Changing an antibody Fv against a DUF7793 domain-containing protein

The target is a DUF7793 domain-containing protein from a Gammaproteobacteria bacterium.

Target sequence: MDRLETDKLTLLVVEGKYLHLTIHSDEEITLEDVPAVVEFLDQFTEPVPILIERRGRYSISAAVQIAMYKGTKRRLKAVAYLERDYLDSLLTRIARVSYFQHTKVKSFYTREDAVEWLKSAFNSAPIEPGPHDRNTE

Starting Fv, with its heavy and light chains each numbered sequentially: VH: EVQLQQSGPELVKPGASVKISCKASGYSLLGIDINWMKQSPEKSLEWIGEIYPGDGEITDNQKFKAKATLTVDKSSSTAYMQLKSLTSEDSAVYYCARGNIKYWGQGTSVTVSS VL: DIVLTQSPASLAVSLGQRATISCRASESISEVDIIHVQWYQQKPGQPPKVLIYAVSYLKSGVPARFSGSGSGTDFSLNIHPVEEDDIAMYFCQQGYDDPPTFGGGTKLEIK

Here is the predicted structure of the unmutated complex.
Amino acid sequence: MDRLETDKLTLLVVEGKYLHLTIHSDEEITLEDVPAVVEFLDQFTEPVPILIERRGRYSISAAVQIAMYKGTKRRLKAVAYLERDYLDSLLTRIARVSYFQHTKVKSFYTREDAVEWLKSAFNSAPIEPGPHDRNTE
Amino acid sequence: EVQLQQSGPELVKPGASVKISCKASGYSLLGIDINWMKQSPEKSLEWIGEIYPGDGEITDNQKFKAKATLTVDKSSSTAYMQLKSLTSEDSAVYYCARGNIKYWGQGTSVTVSS
Amino acid sequence: DIVLTQSPASLAVSLGQRATISCRASESISEVDIIHVQWYQQKPGQPPKVLIYAVSYLKSGVPARFSGSGSGTDFSLNIHPVEEDDIAMYFCQQGYDDPPTFGGGTKLEIK
């Protein structure tokens, strides 16, 4: 599976090299949003690099932050945030000390710089599911 | 779907040791986490432990700590479980699994007979 | 350890009818854990196959006639309508509290 799409977010495998998470909702991210993201990450055989793009102004409770930490721990190799403004940078600082505290996190102002960092710093085997997981399972 | 391939059946005497292998099929890697389970002849399932191939860290069930040793050979993408000092109570089918215990190998039957 | 008690141990159901399998935990399972309860199907001579993750989420490729529900100490797997292919053992599992534990299993047969 190379794509997850919900009413609140889109998660894509890009070029077989990194994930692109776009959070486009202005609504609360709830515990019900978390299992699909974790299941999507569970298909990969190595921790994956991810680009996170905030397009909406969502909220996230402490319970959901704990759930995200537990579900993404050891699943992510590196996190690149695409920053829009100062508020985004504050949210990234919170994420860095909470649910990404054991993961390398870096902020960027352009998508190109973020992608370059993810690709060149984390050269590894393809992050796609094995050959059997495409459309034949 | 990445399939895990386990070593074949073992028939052994009490007091012996066995080493069960678990390898990803084809060119695939093992996964982020490898869990081991025991299924008794009565079909009950028990978790033995978990190893993370990336850093080799292990979390094991205290019940099996003296019985089972978990290792990984990253160069061959193979996880191993060694069972020692075997008794008839260790006769079971042993499984490895990845992806938070979602994708199971085919199982390895171990029979300990006197 | 959290003990999972499945009931019934054996269940015979007519084709097309509903099968309900119960899994009760000895202590409440936290809702902040991402995967609280998983359900597995095991056919003879085969490894367990995951059906449901995170209590109620259907694993890709599993027929929609399987569903899961529950919270706290009480969880269930529902199969409706039951088909001949569903003859198997079914297990529940809690996966993120130390250590992971499994229910004793339920054998489903067609009567």

All structures and outcomes here are computed predictions, untested by experiment.

1. How does heavy D33E rate as a change to binding? Highly beneficial, the prediction says. In CDR-H1, heavy Asp33 and Glu33 both form a salt bridge with target Arg75. The pose shifts: heavy Tyr103 gains contact with target Gln43, while heavy Ile32 leaves target Arg74 and Arg75. Glutamate's extra methylene may let the bridge hold in a better overall arrangement. This candidate becomes the parent sequence.

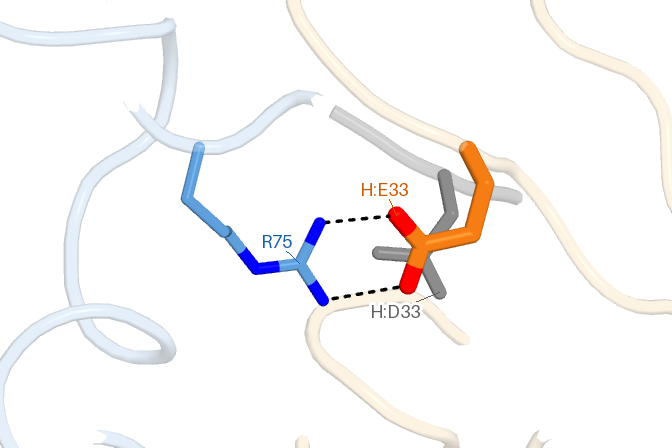
Heavy D33E beside target Arg75, with the old side chain gray, the new one orange and the target blue. Each close-up shows one of several predicted models, with close polar atoms joined by dashes; some don't hold up in repeat predictions, and the text doesn't count them.

2. Does heavy I32Y give better affinity than the parent sequence has? No, far poorer predicted affinity. Heavy Ile32, in CDR-H1, rests against target Thr45 and Glu46. Tyrosine also reaches target Asp42, Phe44 and Arg75 and hydrogen-bonds to the backbone of Leu41 and Phe44. However, heavy Tyr103 and light Lys59 lose their packing against the target, so accommodating the ring may disturb the fit elsewhere. Isoleucine stays.

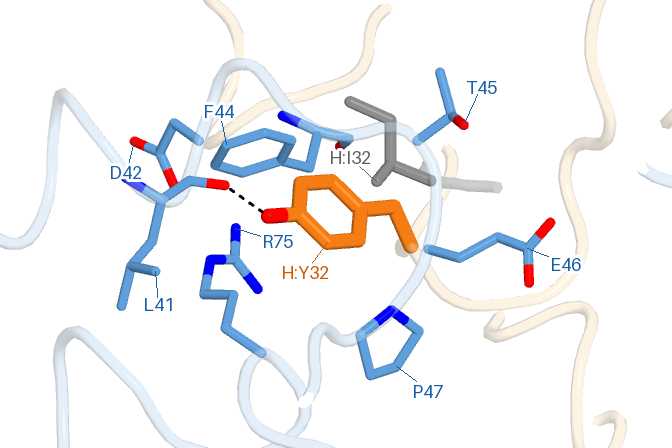
Heavy I32Y among target Leu41, Asp42, Phe44 to Pro47, and Arg75.

3. Will heavy L29F let the antibody engage the target more strongly? No, it is predicted to engage much less strongly. Heavy Leu29, in CDR-H1, has no consistent target contact in the parent sequence, and the phenylalanine candidate cannot be placed reliably. Contacts therefore do not explain the loss, and leucine stays.

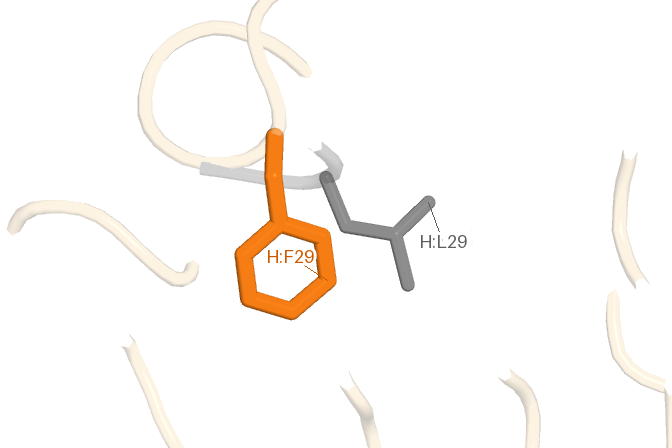
Heavy L29F laid onto the earlier design's pose, with no target residue near enough to draw.

4. Briefly, what does heavy K102R do to binding? It impairs predicted binding. In CDR-H3, heavy Lys102 lies against target Glu39 and forms salt bridges with Glu39 and Asp42. Arginine keeps the bridges but loses the packing. The pose shifts, separating heavy Asp55 from target Arg74, heavy Ile32 from target Thr45 and heavy Tyr103 from target Gln43. Shape apparently matters here as well as charge, and lysine is retained.

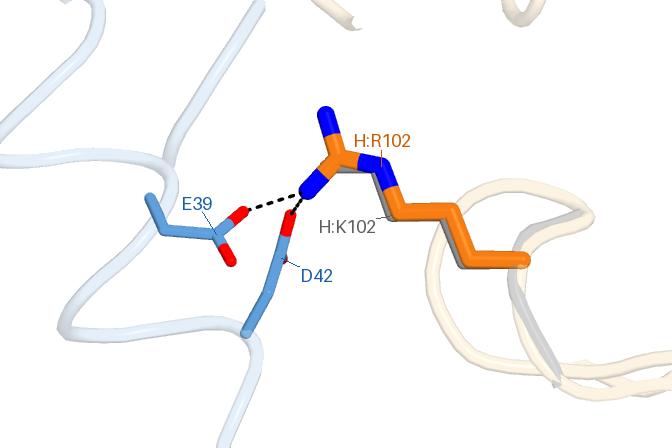
Heavy K102R near target Glu39 and Asp42, with the old binder laid onto the new pose.

5. Does heavy N100R make a better, worse or equivalent binder? A better one, as modelled. Heavy Asn100, in CDR-H3, only grazes target Asp42 and Arg75. Arginine packs against target Val38, Asp42 and Gly71, forms a salt bridge with Asp42 and hydrogen-bonds to the Gly71 backbone. What its length and charge gain seems to outweigh repulsion from nearby target Arg75. The change joins the parent sequence.

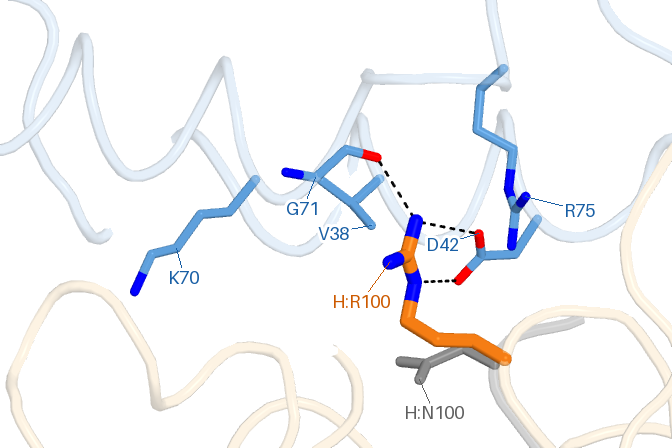
Heavy N100R among target Val38, Asp42, Lys70, Gly71 and Arg75.

6. How does heavy L30T + light Y96F rate? Beneficial, according to the prediction. In CDR-H1, heavy Thr30 brushes target Thr45, Glu46 and Pro47, where leucine has no lasting contact. In CDR-L3, light Phe96 skims target Arg75 just as tyrosine does. Light Ile35 gains packing against target Lys70, while heavy Arg98 loses a hydrogen bond to the target Thr45 backbone and heavy Tyr103 leaves target Gln43. These mixed shifts offer no clear explanation, and neither change can be credited alone. Both carry forward.

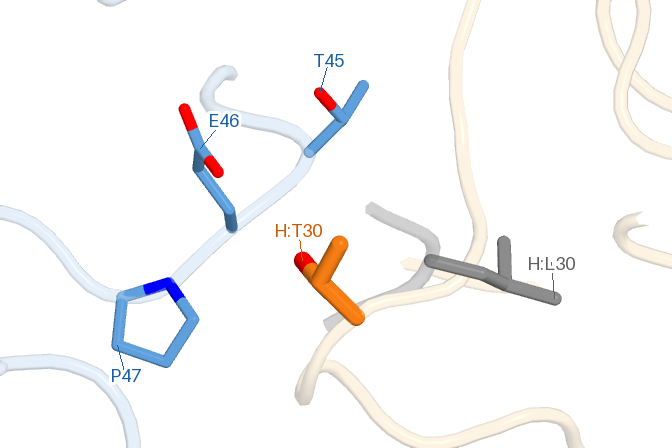
Heavy L30T near target Thr45, Glu46 and Pro47.

7. Does heavy I32Y + light G95S improve on the affinity of the parent sequence? No, computed affinity is far poorer. Heavy Ile32 now sits against target Thr45, Glu46, Pro47 and Arg75. Tyrosine adds packing and hydrogen bonds to the target backbone, but light Val32 loses target Ile66 and light Ile35 loses target Lys70. Light position 95, in CDR-L3, makes no stable contact with either residue in place. This candidate alone cannot apportion the blame, and both changes are dropped.

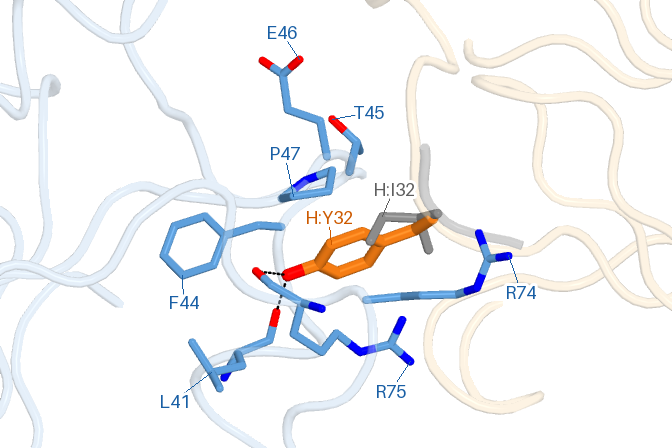
Heavy I32Y with target Leu41, Phe44 to Pro47, Arg74 and Arg75.

8. Will heavy I32Y alone let the present parent sequence engage more strongly? No, less strongly in the prediction. Tyrosine adds contact with target Asp42 and Phe44 and a hydrogen bond to the Leu41 backbone, while light Ile35 again loses target Lys70. Local gains again seem to cost fit elsewhere, so isoleucine stays. The drop is smaller than in candidate 7, suggesting that light G95S does harm of its own there.

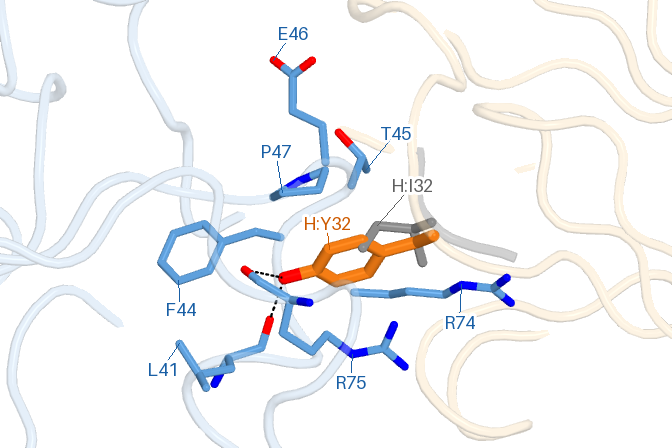
Heavy I32Y beside target residues including Leu41, Phe44, Thr45 and Arg75.

9. In brief, how does heavy K102N + light I35L affect binding? It is predicted to impair it severely. Short, neutral heavy Asn102 gives up the salt bridges to target Glu39 and Asp42 and scarcely reaches the latter. In CDR-L1, light Leu35 trades target Lys70 for Val34, Pro35 and Ala67. Lost charge pairing is a plausible cause, although the changes are not separated. Neither is kept.

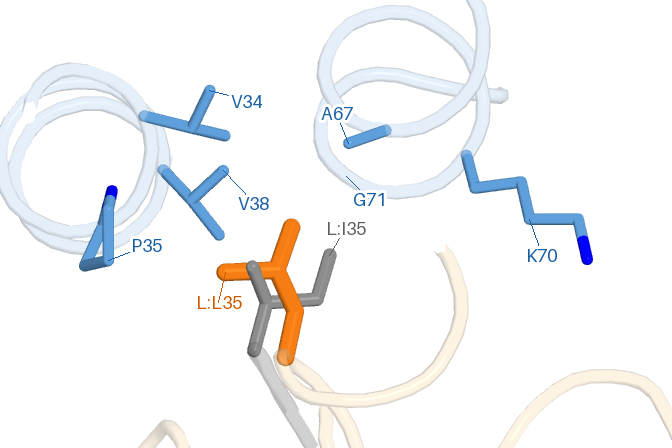
Light I35L among target Val34, Pro35, Val38, Ala67, Lys70 and Gly71.

10. Is the binder better, worse or equivalent with heavy Y27M? Worse, by prediction. Tyrosine and methionine at this CDR-H1 position both lie against target Thr45. New polar contacts even appear elsewhere, including a salt bridge from light Asp97 to target Lys73, so the contacts do not account for the decline. The aromatic ring may help support the loop, and it stays.

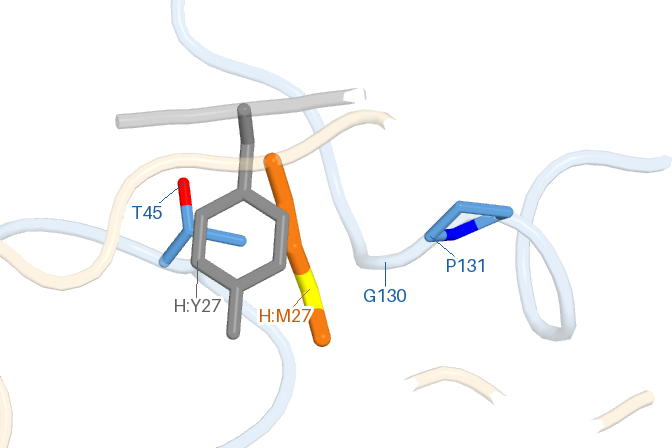
Heavy Y27M with target Thr45, Gly130 and Pro131.

11. How does light V32W rate as a change to binding? Neutral, the prediction suggests. Light Val32, in CDR-L1, touches Ala63, Ile66 and Ala67 on a target helix. Tryptophan covers the same nonpolar patch and extends to target Lys70. The site appears to tolerate extra bulk without rewarding it, and the parent sequence keeps valine.

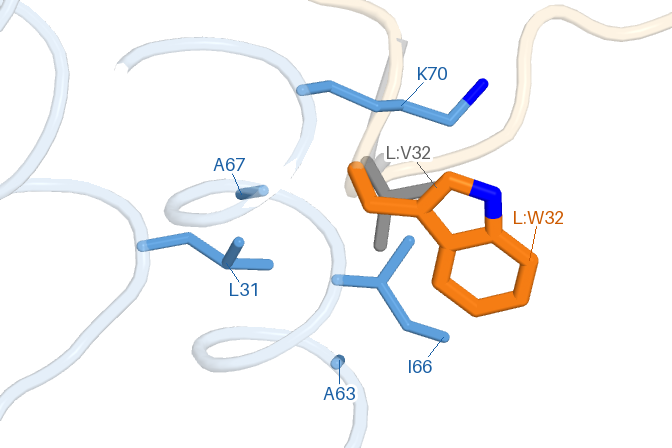
Light V32W near target Leu31, Ala63, Ile66, Ala67 and Lys70.

12. Does heavy E33W give better affinity than the parent sequence has? No, the expected affinity is far poorer. Tryptophan removes the negative charge that pairs with target Arg75, and no reliable bound arrangement emerges. The lost salt bridge, the added bulk or both could be responsible. Glutamate stays.

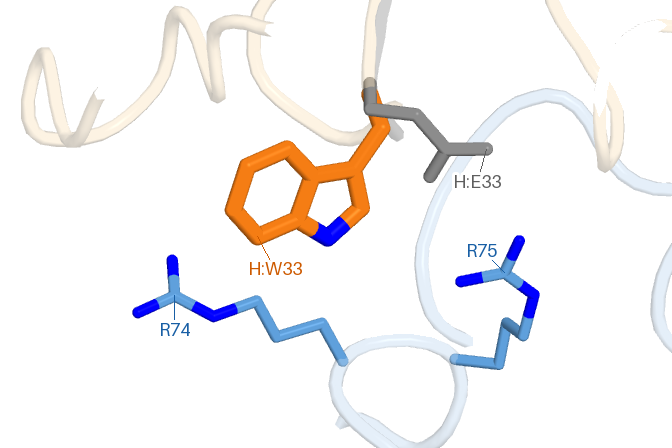
Heavy E33W with target Arg74 and Arg75.

13. Will light Y53W let the antibody engage more strongly? No, modelled binding is weaker. Light Tyr53, a framework residue, lies against target Pro35 and Glu39. Tryptophan also reaches target Val38, but heavy Lys102 loses its bridge to target Glu39, light Ile35 leaves target Lys70, and light Tyr57 moves its hydrogen bond from the target Glu32 backbone to Glu39. The larger ring probably unsettles its surroundings, and tyrosine is retained.

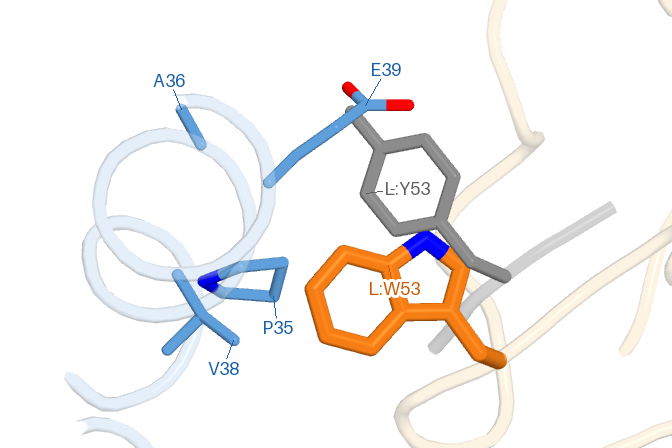
Light Y53W beside target Pro35, Ala36, Val38 and Glu39.

14. Briefly, what does heavy K102N + light E31P do to binding? It impairs computed binding. Heavy Asn102 again forfeits the bridges to target Glu39 and Asp42. In CDR-L1, light Pro31 only brushes target Leu31, against which glutamate packs. Both candidates with heavy Asn102 decline, which fits a need for positive charge there, though neither isolates that change. The parent sequence stands.

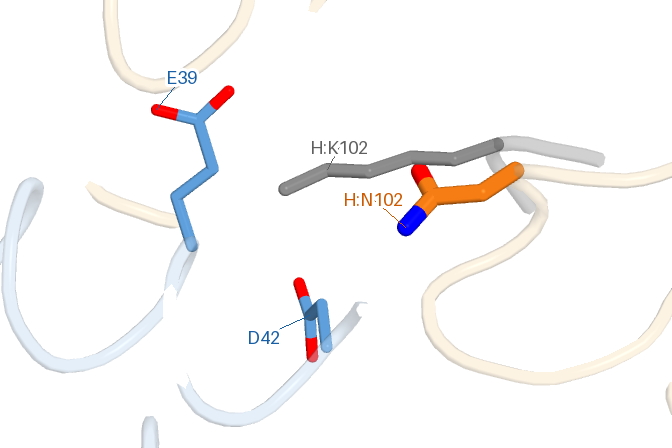
Heavy K102N beside target Glu39 and Asp42.

15. Does light K59E make a better, worse or equivalent binder? A worse one is predicted. Light Lys59, in CDR-L2, packs against target Glu39 and forms a salt bridge with it. Glutamate instead places a negative charge beside that acid, and light Ile35 loses target Lys70. Exchanging attraction for repulsion is the likely reason. Lysine stays.

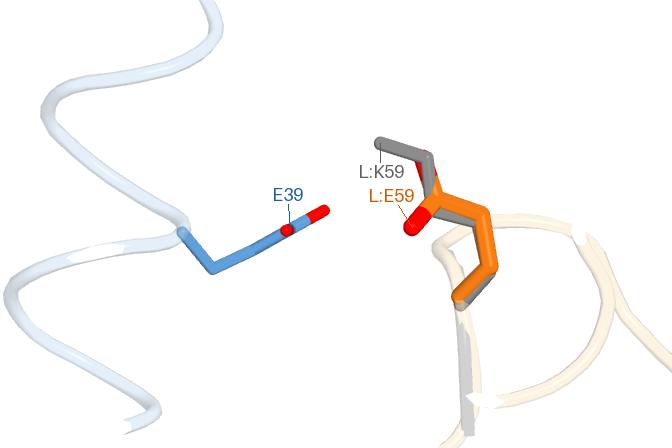
Light K59E next to target Glu39.

16. How does heavy I32Y + light V32E rate? Harmful to predicted binding. Heavy Tyr32 again adds packing and hydrogen bonds to the target backbone. Light Glu32 brings a charge to the nonpolar patch, keeping target Ile66 and Ala67 but losing Ala63. Since heavy I32Y is unfavorable alone, the contribution of light V32E is uncertain. Neither carries forward.

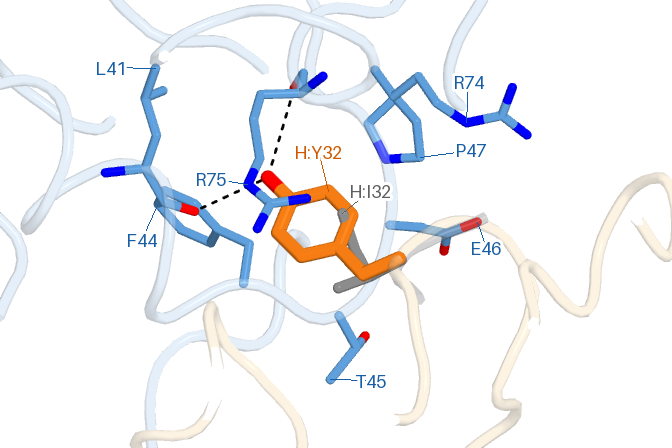
Heavy I32Y among target Leu41, Phe44 to Pro47, Arg74 and Arg75.

The best design is candidate 6, carrying heavy L30T + D33E + N100R and light Y96F. It is predicted to bind far better than the starting Fv, and its interface is modelled with confidence.

Final sequence: VH: EVQLQQSGPELVKPGASVKISCKASGYSLTGIEINWMKQSPEKSLEWIGEIYPGDGEITDNQKFKAKATLTVDKSSSTAYMQLKSLTSEDSAVYYCARGRIKYWGQGTSVTVSS VL: DIVLTQSPASLAVSLGQRATISCRASESISEVDIIHVQWYQQKPGQPPKVLIYAVSYLKSGVPARFSGSGSGTDFSLNIHPVEEDDIAMYFCQQGFDDPPTFGGGTKLEIK

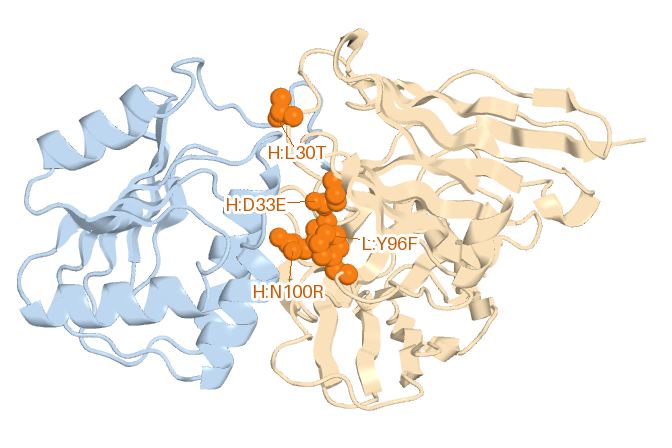
The final complex, with the target pale blue, the antibody pale orange and side chains that differ from the start as orange spheres.

The predictions favor complementary charges with suitable reach. Target Arg75 pairs best with glutamate among the residues tried at heavy 33. Target Glu39 and Asp42 call for positive partners, supplied by heavy Arg100, heavy Lys102 and light Lys59. Heavy Asp55 and Glu57 also pair with target Arg74, and light Asp33 with target Lys70, though no candidate varies them.

Around these charges, the predictions favor compact, branched isoleucine at heavy 32 and tyrosine at heavy 27 and light 53. At light 32, nonpolar valine and tryptophan serve about equally. Heavy Thr30 and light Phe96 are supported only as a pair. The predictions discourage an acid facing target Glu39, replacing heavy Lys102 even with arginine, and the larger aromatic side chains tried at heavy 29, 32 and 33 and light 53. Added contacts at one position appear to be a poor trade when they loosen the rest of the interface.